# Nanobody replacements against a Geodermatophilaceae single-strand DNA-binding protein

Target, single-strand DNA-binding protein from Geodermatophilaceae: MSVAVIDRNTVVLRGRMSAPAELTSLPSGDTLVSFRIVVRRPEPRARGQSVDVLTCITYDRALQRRVAAWEAGEVIEVEGALQRRFWRTPGGTASVCEVNCRRGRKVPRASGATKAPRAERTGQSR

Starting nanobody, numbered sequentially along the chain: DVQLQESGGGLVQAGGSLRLSCAASGSVLSFALMGWWRQAPGKEREFVARILNGVRRTLADSVKGRFTISIDSAENTLALQMNRLKPEDTAVYYCFAFEDDLYWGQGTQVTVSS

Backbone model:
């Protein structure tokens, strides 16, 4: 009997959401939330790509509720596992890499800009 | 169990207006996130508008200035006012509500003729 290796797969990203998250009902009845994060490269080249647009997903219900409320342009930080998803196409097997997030938060602005209190939930109907 | 039902779709000439409504049964329509997505034939579904916590509205760039989203608490409905409609707005419009679970309506057809 061999001792199993303890693998590590942890990704932490901080960047901006590019668009509101997409919500999908899966055949199981579960919800999938997906979004993209724009991350600046730490040492940009004079030529070529200066950012990466990375796909993130989450199956975690508490995180889904938070992510679903985030807006395009929000600075966020997420933590998860990098996973490669495959599927068949007429031209062969295709794949993408996605970060399967288990944690995430909005990042407060460093400038200390005055923020309104959390959106009012008073009974004013409209 | 929550059920959502859209109404107000139909055929309208370009430049016209429609008001979609989404009624909830089995619950008060007070979910943290509510809104509308649409799907045109042969295309992926597309975000239209949402309202967060009853107050913060977000609209897709393609409909900003033409569409308005609102909640009528007295009628327990979510509304989408659609003005200056274009043929490109032709789609099935789906209402959704999300907090812990995701609920979708059955959809209502909007057809904009040129």
């Amino acid at each position: 009997m061999s001792v199993a290796v303890i693998d590590r797969n942890t990704v932490v990203l901080r960047g901006r959401m590019s668009a509101p998250a997409e919500l999908t009902s899966l055949p199981s009845g579960d919800t999938l939330v997906s979004f993209r994060i724009v991350v600046r490269r730490p040492e940009p080249r004079a030529r070529g790509q200066s950012v990466d647009v990375l796909t993130c997903i989450t199956y975690d219900r508490a995180l889904q509720r938070r992510v679903a409320a985030w807006e395009a342009g929000e600075v966020i930080e997420v933590e998860g596992a990098l996973q490669r998803r495959f599927w068949r196409t007429p031209g062969g097997t295709a794949s993408v890499c996605e970060v399967n997030c288990r944690r995430g938060r909005k990042v407060p602005r460093a400038s200390g800009a005055t923020k309104a209190p959390r959106a009012e939930r008073t009974g004013q109907s409209r | 169990d929550v059920q959502l039902q859209e109404s107000g779709g139909g055929l309208v000439q370009a430049g016209g207006s429609l008001r979609l409504s989404c009624a909830a049964s089995g619950s008060v329509l007070s979910f943290a996130l509510m809104g509308w997505w649409r799907q045109a034939p042969g295309k992926e579904r597309e975000f239209v508008a949402r309202i967060l916590n009853g107050v913060r509205r977000t609209l897709a760039d393609s409909v900003k200035g033409r569409f308005t989203i609102s909640i009528d608490s007295a009628e327990n409905t979510l509304a989408l006012q659609m003005n200056r409609l274009k043929p490109e707005d032709t789609a099935v419009y789906y209402c959704f509500a999300f907090e812990d679970d995701l609920y979708w309506g059955q959809g209502t057809q909007v057809t904009v003729s040129s």

All structures were modeled, and the binding outcomes drawn from them are predictions rather than measurements.

## Mutant 1: F98V

Note on F98V: predicted binding fell sharply. In the starting parent sequence, F98 of CDR3 lay against the target's strand residue L23 and helix residues Q64, R65 and A68. The mutant could not be placed reliably, perhaps because valine was too short to span strand and helix.

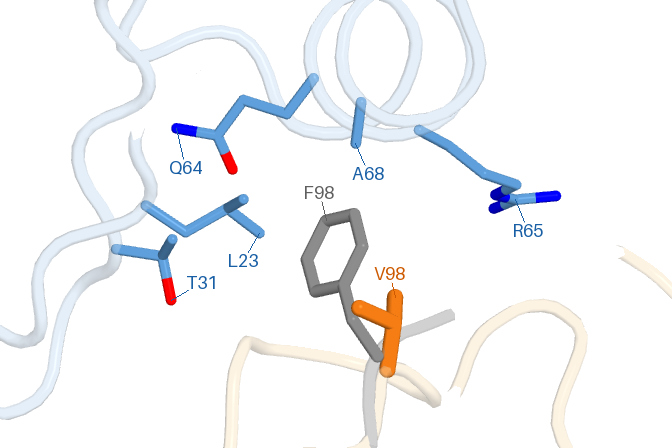
F98V overlaid on the parent pose near target L23, Q64, R65 and A68, with the old side chain gray, the new one orange and target residues blue. Throughout, dashed lines are the polar contacts of just the one model drawn; the text goes by what most predictions agree on, which may be fewer bonds.

## Mutant 2: L33T and D100W

Judged against the parent sequence, L33T with D100W conferred greatly diminished predicted binding. L33 in CDR1 had contacted target A68, while D100 in CDR3 had a salt bridge to target R65 and a backbone hydrogen bond to R61. No dependable pose emerged, and either replacement could have been responsible.

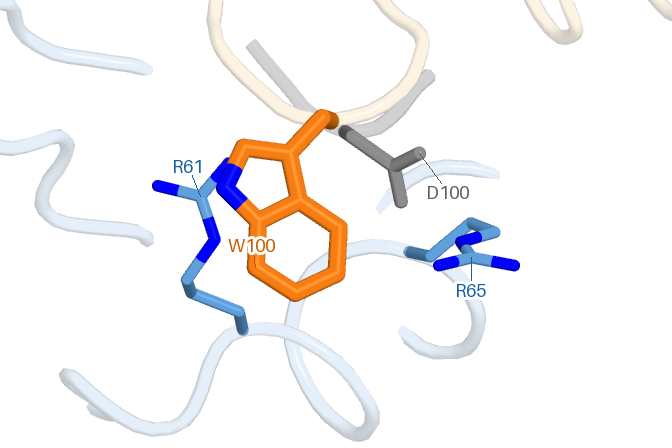
D100W overlaid on the parent pose near target R61 and R65.

## Mutant 3: A32F

A32F appeared beneficial to predicted binding. A32 in CDR1 had made no lasting target contact, whereas phenylalanine reached R65 and A69 on the target helix. The added nonpolar contact apparently outweighed the loss of D100's salt bridge to target R65 and F98's contact with target Q64. A32F was carried forward.

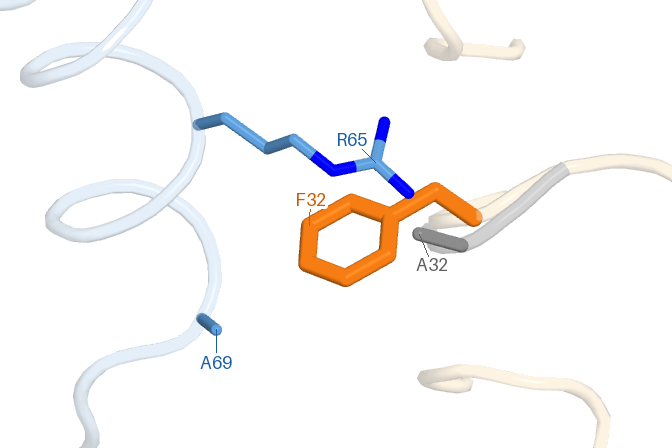
A32F beside target R65 and A69.

## Mutant 4: R56K and L102V

Predicted binding by the R56K/L102V mutant surpassed that of the parent sequence. K56 in CDR2 preserved the salt bridge to target E71. V102 in CDR3 kept leucine's contacts with target L23, T24 and T31, adding S25 and a backbone hydrogen bond to T31.

In the framework, W104 gained a hydrogen bond to the target's L23 backbone, while R45 lost its bonds to target E22, L23 and T24. The shorter valine may have let CDR3 settle closer to the strands, although neither replacement was isolated. Both were carried forward.

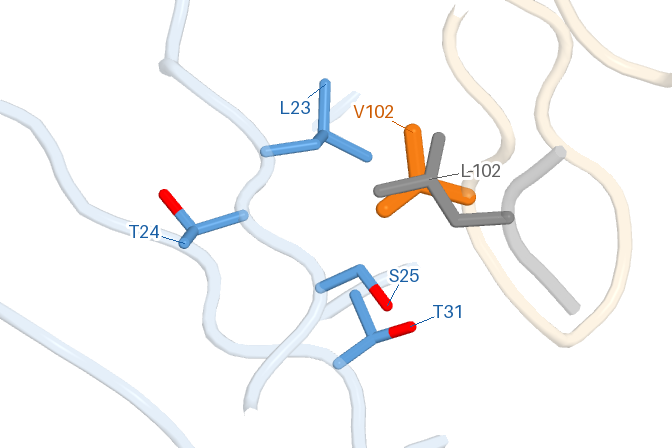
L102V beside target L23, T24, S25 and T31.

## Mutant 5: L33Y and R50M

Compared with the parent sequence, L33Y with R50M was predicted to reduce affinity severely. R50 in CDR2 had hydrogen-bonded to the backbone of target A68, A69 and W70, which methionine's side chain cannot do. Tyrosine may also have crowded L33's site at target A68. The complex was too uncertain to separate these explanations.

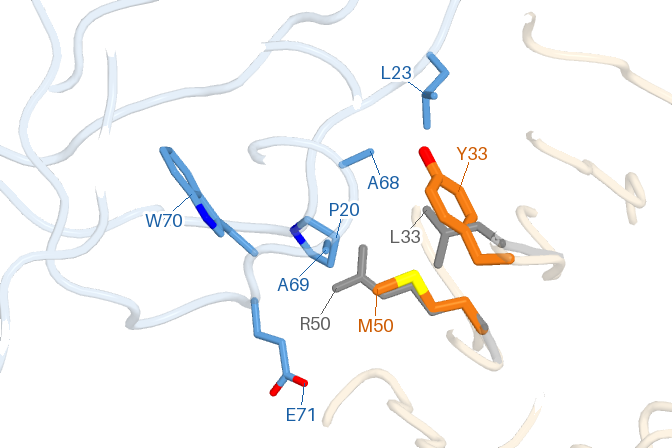
R50M and L33Y overlaid on the parent pose near target A68, A69 and W70.

## Mutant 6: L33W and D101Q

Note on L33W with D101Q: predicted binding dropped steeply. Tryptophan put a large ring where leucine had met target A68, and glutamine removed the charge behind a CDR3 salt bridge to target R61. Without a reliable pose, the cause remained unresolved.

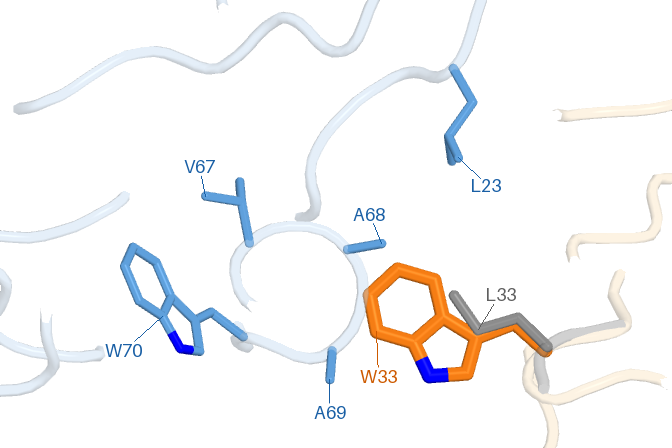
L33W overlaid on the parent pose near target L23, A68 and A69.

## Mutant 7: F96Y and D101L

Judged against the parent sequence, F96Y with D101L conferred improved predicted binding. CDR3 position 96 only grazed target L23 with either ring. L101 exchanged the salt bridge to target R61 for contact with target D30, so that bridge was dispensable here. Removing a negative charge near D30 may have helped, but the credit could not be divided. Both replacements were carried forward.

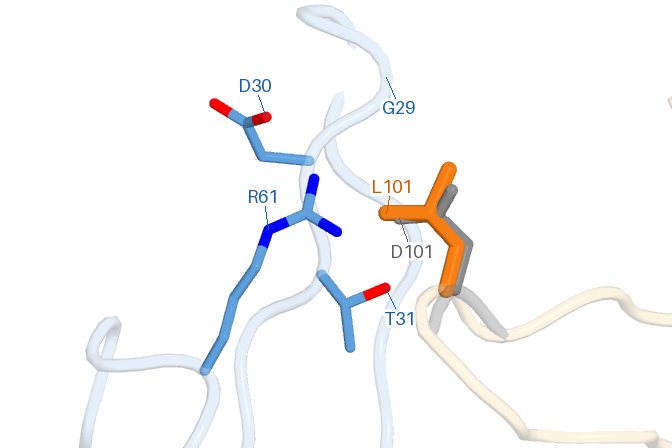
D101L beside target G29, D30, T31 and R61.

## Mutant 8: F98L and V102F

F98L with V102F appeared highly detrimental to predicted binding. The pair removed the ring lying between target L23 and the helix, and added one where valine had fitted against target L23, T24, S25 and T31. No credible complex formed; an underfilled site, a crowded one or both could explain this.

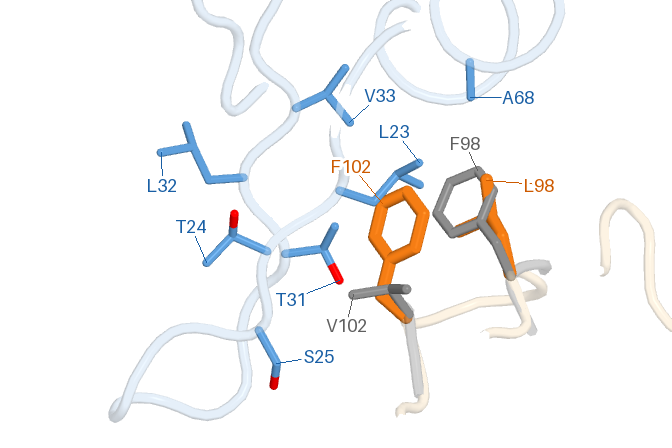
V102F and F98L overlaid on the parent pose near target L23, T24, S25, T31 and A68.

## Mutant 9: F32N and E99S

Predicted binding by the F32N/E99S mutant trailed that of the parent sequence by far. F32 had covered target R65 and A69, and E99 in CDR3 had held R65 through a salt bridge and a backbone hydrogen bond. With both the ring and the charge removed, the binder found no convincing position.

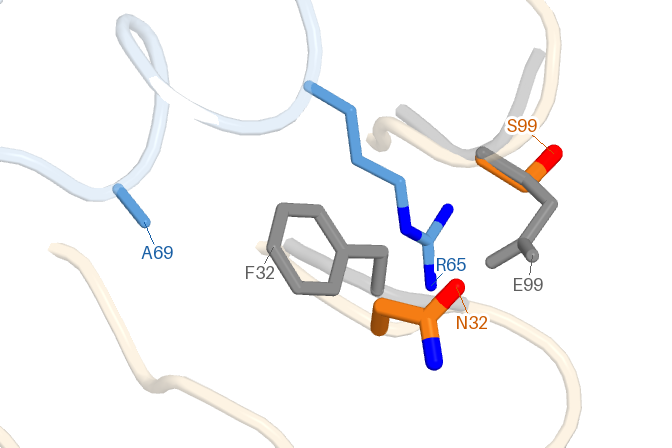
F32N and E99S overlaid on the parent pose near target R65 and A69.

## Mutant 10: F32L and E99S

Compared with the parent sequence, F32L with E99S was predicted to roughly preserve affinity. L32 still contacted target R65, though not A69. S99 only brushed R65, but binder D100 took over the salt bridge. Since mutant 9 also carried E99S, the difference lay at position 32, where nonpolar leucine presumably suited the arginine's aliphatic stem better than asparagine. The parent sequence was retained.

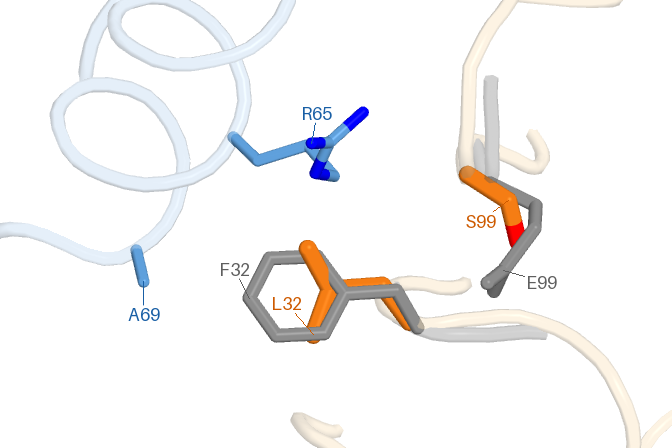
F32L and E99S beside target R65 and A69.

## Mutant 11: F32V

Note on F32V: predicted binding went down sharply. Valine scarcely reached target R65 and lost A69, while T58 in CDR2 lost its hydrogen bond to target E71. New bonds from D100 to target R65 and from the V102 backbone to target S25 did not compensate. Position 32 evidently needed reach as well as nonpolar character.

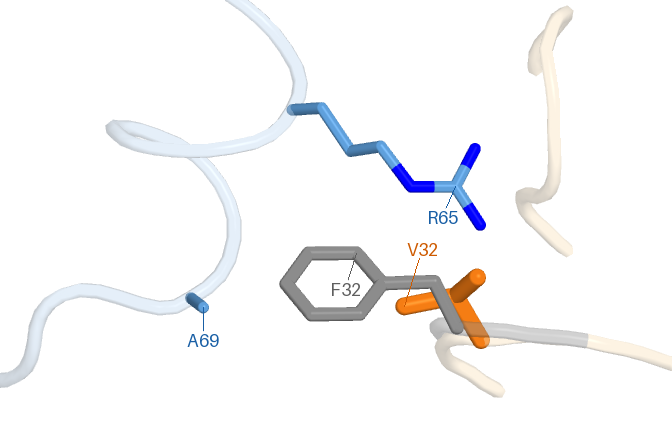
F32V beside target R65 and A69.

## Mutant 12: L52V

Judged against the parent sequence, L52V conferred essentially no change in predicted binding. L52 in CDR2 had rested against target A69, whereas valine made no persistent contact, suggesting that this interaction contributed little. L52 was kept.

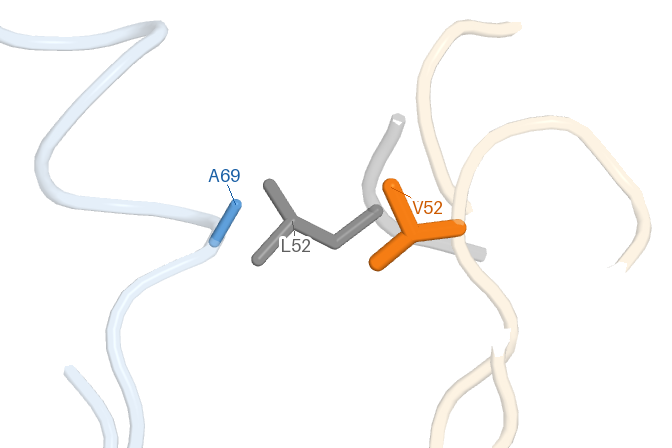
L52V beside target A69.

## Mutant 13: D100Q

D100Q appeared largely inconsequential for predicted binding. Aspartate and glutamine both only skimmed target T31 and R61. With binder E99 pairing with target R65, the charge at position 100 was probably unnecessary. D100 was kept.

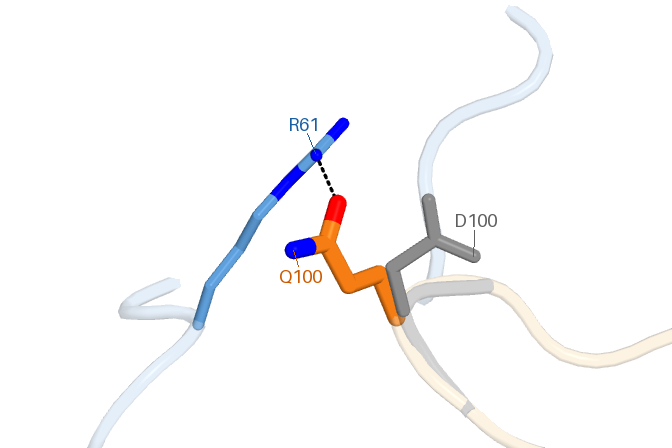
D100Q beside target R61.

## Mutant 14: F32D

Predicted binding by the F32D mutant fell far short of that of the parent sequence, and no trustworthy pose was found. Although target R65 is positive, a short carboxylate was apparently a poor substitute for a ring covering R65 and nonpolar A69.

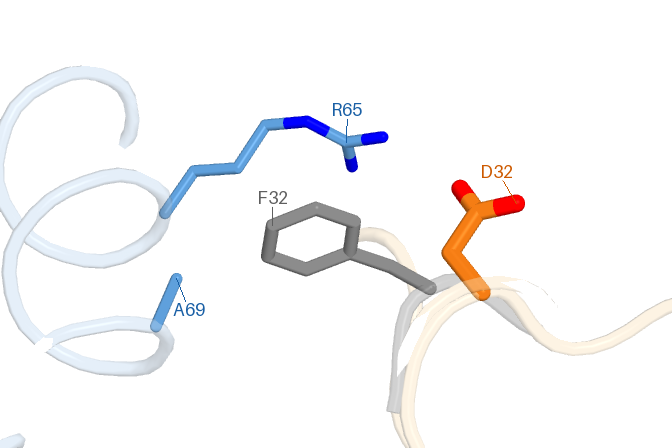
F32D overlaid on the parent pose near target R65 and A69.

## Mutant 15: F32T and L33M

Compared with the parent sequence, F32T with L33M was predicted to reduce affinity. T32 lost steady contact with the target, while M33 kept target A68 and extended to A69. The salt bridge to target R65 passed from E99 to D100. The decline matched other short residues at position 32, though methionine's own effect was not isolated.

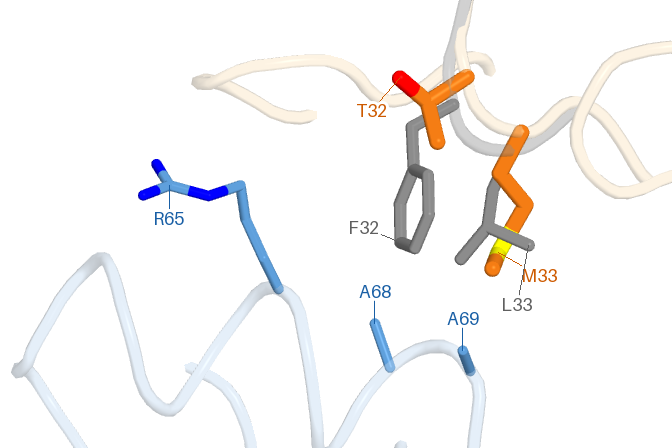
L33M and F32T beside target R65, A68 and A69.

## Mutant 16: L52S and V102T

Note on L52S with V102T: predicted binding decreased greatly, leaving no reliable pose. Both replacements put hydroxyls at nonpolar contacts, with target A69 and the target strands respectively. Mutant 12 had tolerated losing the L52 contact, which cast suspicion on T102, but serine's polarity could also have mattered.

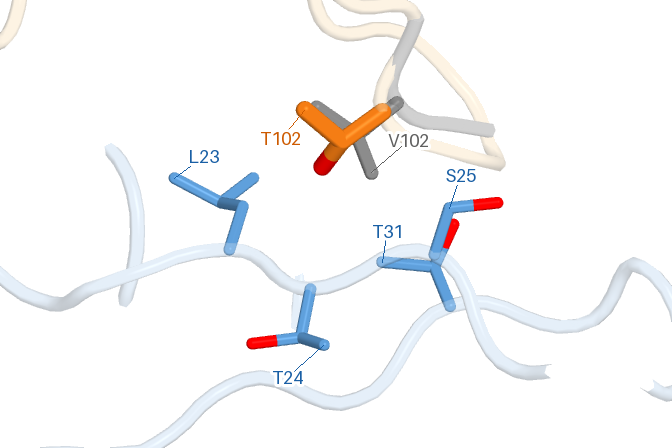
V102T overlaid on the parent pose near target L23, T24, S25 and T31.

## Mutant 17: D100T and V102L

Judged against the parent sequence, D100T with V102L conferred much weaker predicted binding. T100 stayed marginal, near target R61. Restoring L102 kept target L23, T24 and T31 but lost S25 and the backbone bond to T31. L101's contact with target D30 and W104's bond to target L23 also disappeared. This partial reversal of mutant 4 supported valine at 102, although D100T may have contributed.

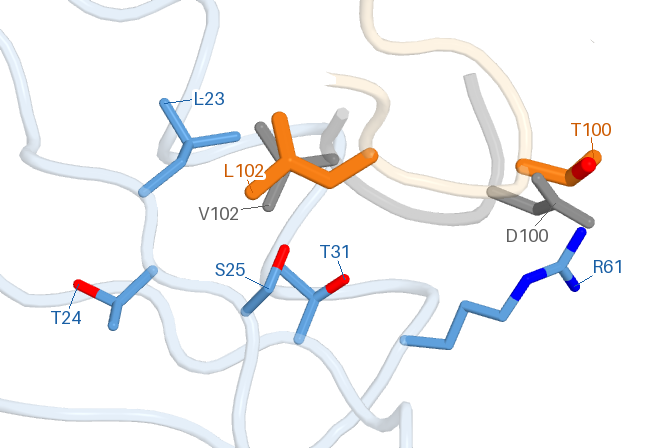
V102L and D100T beside target L23, T24, S25, T31 and R61.

## Final design and target preferences

The best design was mutant 7, carrying A32F, R56K, F96Y, D101L and L102V. Its interface was modeled with confidence, and its predicted binding far exceeded that of the starting nanobody.

Final sequence: DVQLQESGGGLVQAGGSLRLSCAASGSVLSFFLMGWWRQAPGKEREFVARILNGVKRTLADSVKGRFTISIDSAENTLALQMNRLKPEDTAVYYCYAFEDLVYWGQGTQVTVSS

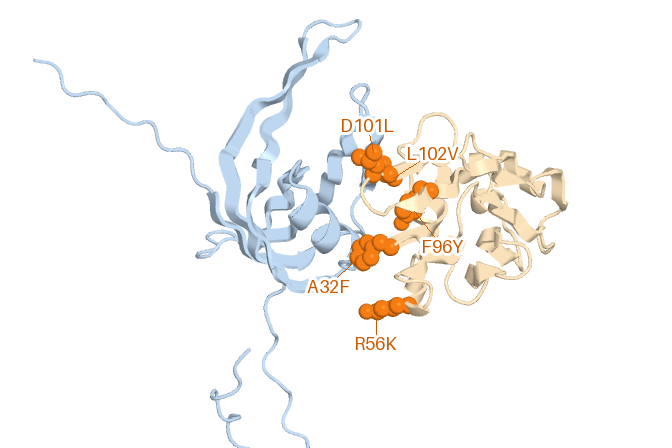
The whole final complex, with the target pale blue, the binder pale orange and side chains differing from the start as orange spheres.

The predictions favored nonpolar coverage of the target helix and neighboring strands. The clearest preferences were for binder F98, spanning target L23 and the helix, and a large nonpolar residue at binder position 32 against target R65. Phenylalanine served there, as did leucine alongside E99S. Paired replacements also favored compact, nonpolar V102 against the strands and leucine at 33 against target A68.

Polar support came from binder R50 at the backbone of target A68 to W70, K56 and T58 at target E71, W104 at the target L23 backbone, and an acid at 99 or 100 facing target R65. These contacts were not tested individually. Positions 52 and 100 tolerated valine and glutamine respectively, and position 101 did not need its charge.

The predictions argued against shrinking F98 or placing short or polar residues at 32. With less certainty, they also disfavored losing R50 and putting aromatic or polar side chains at 33 or 102.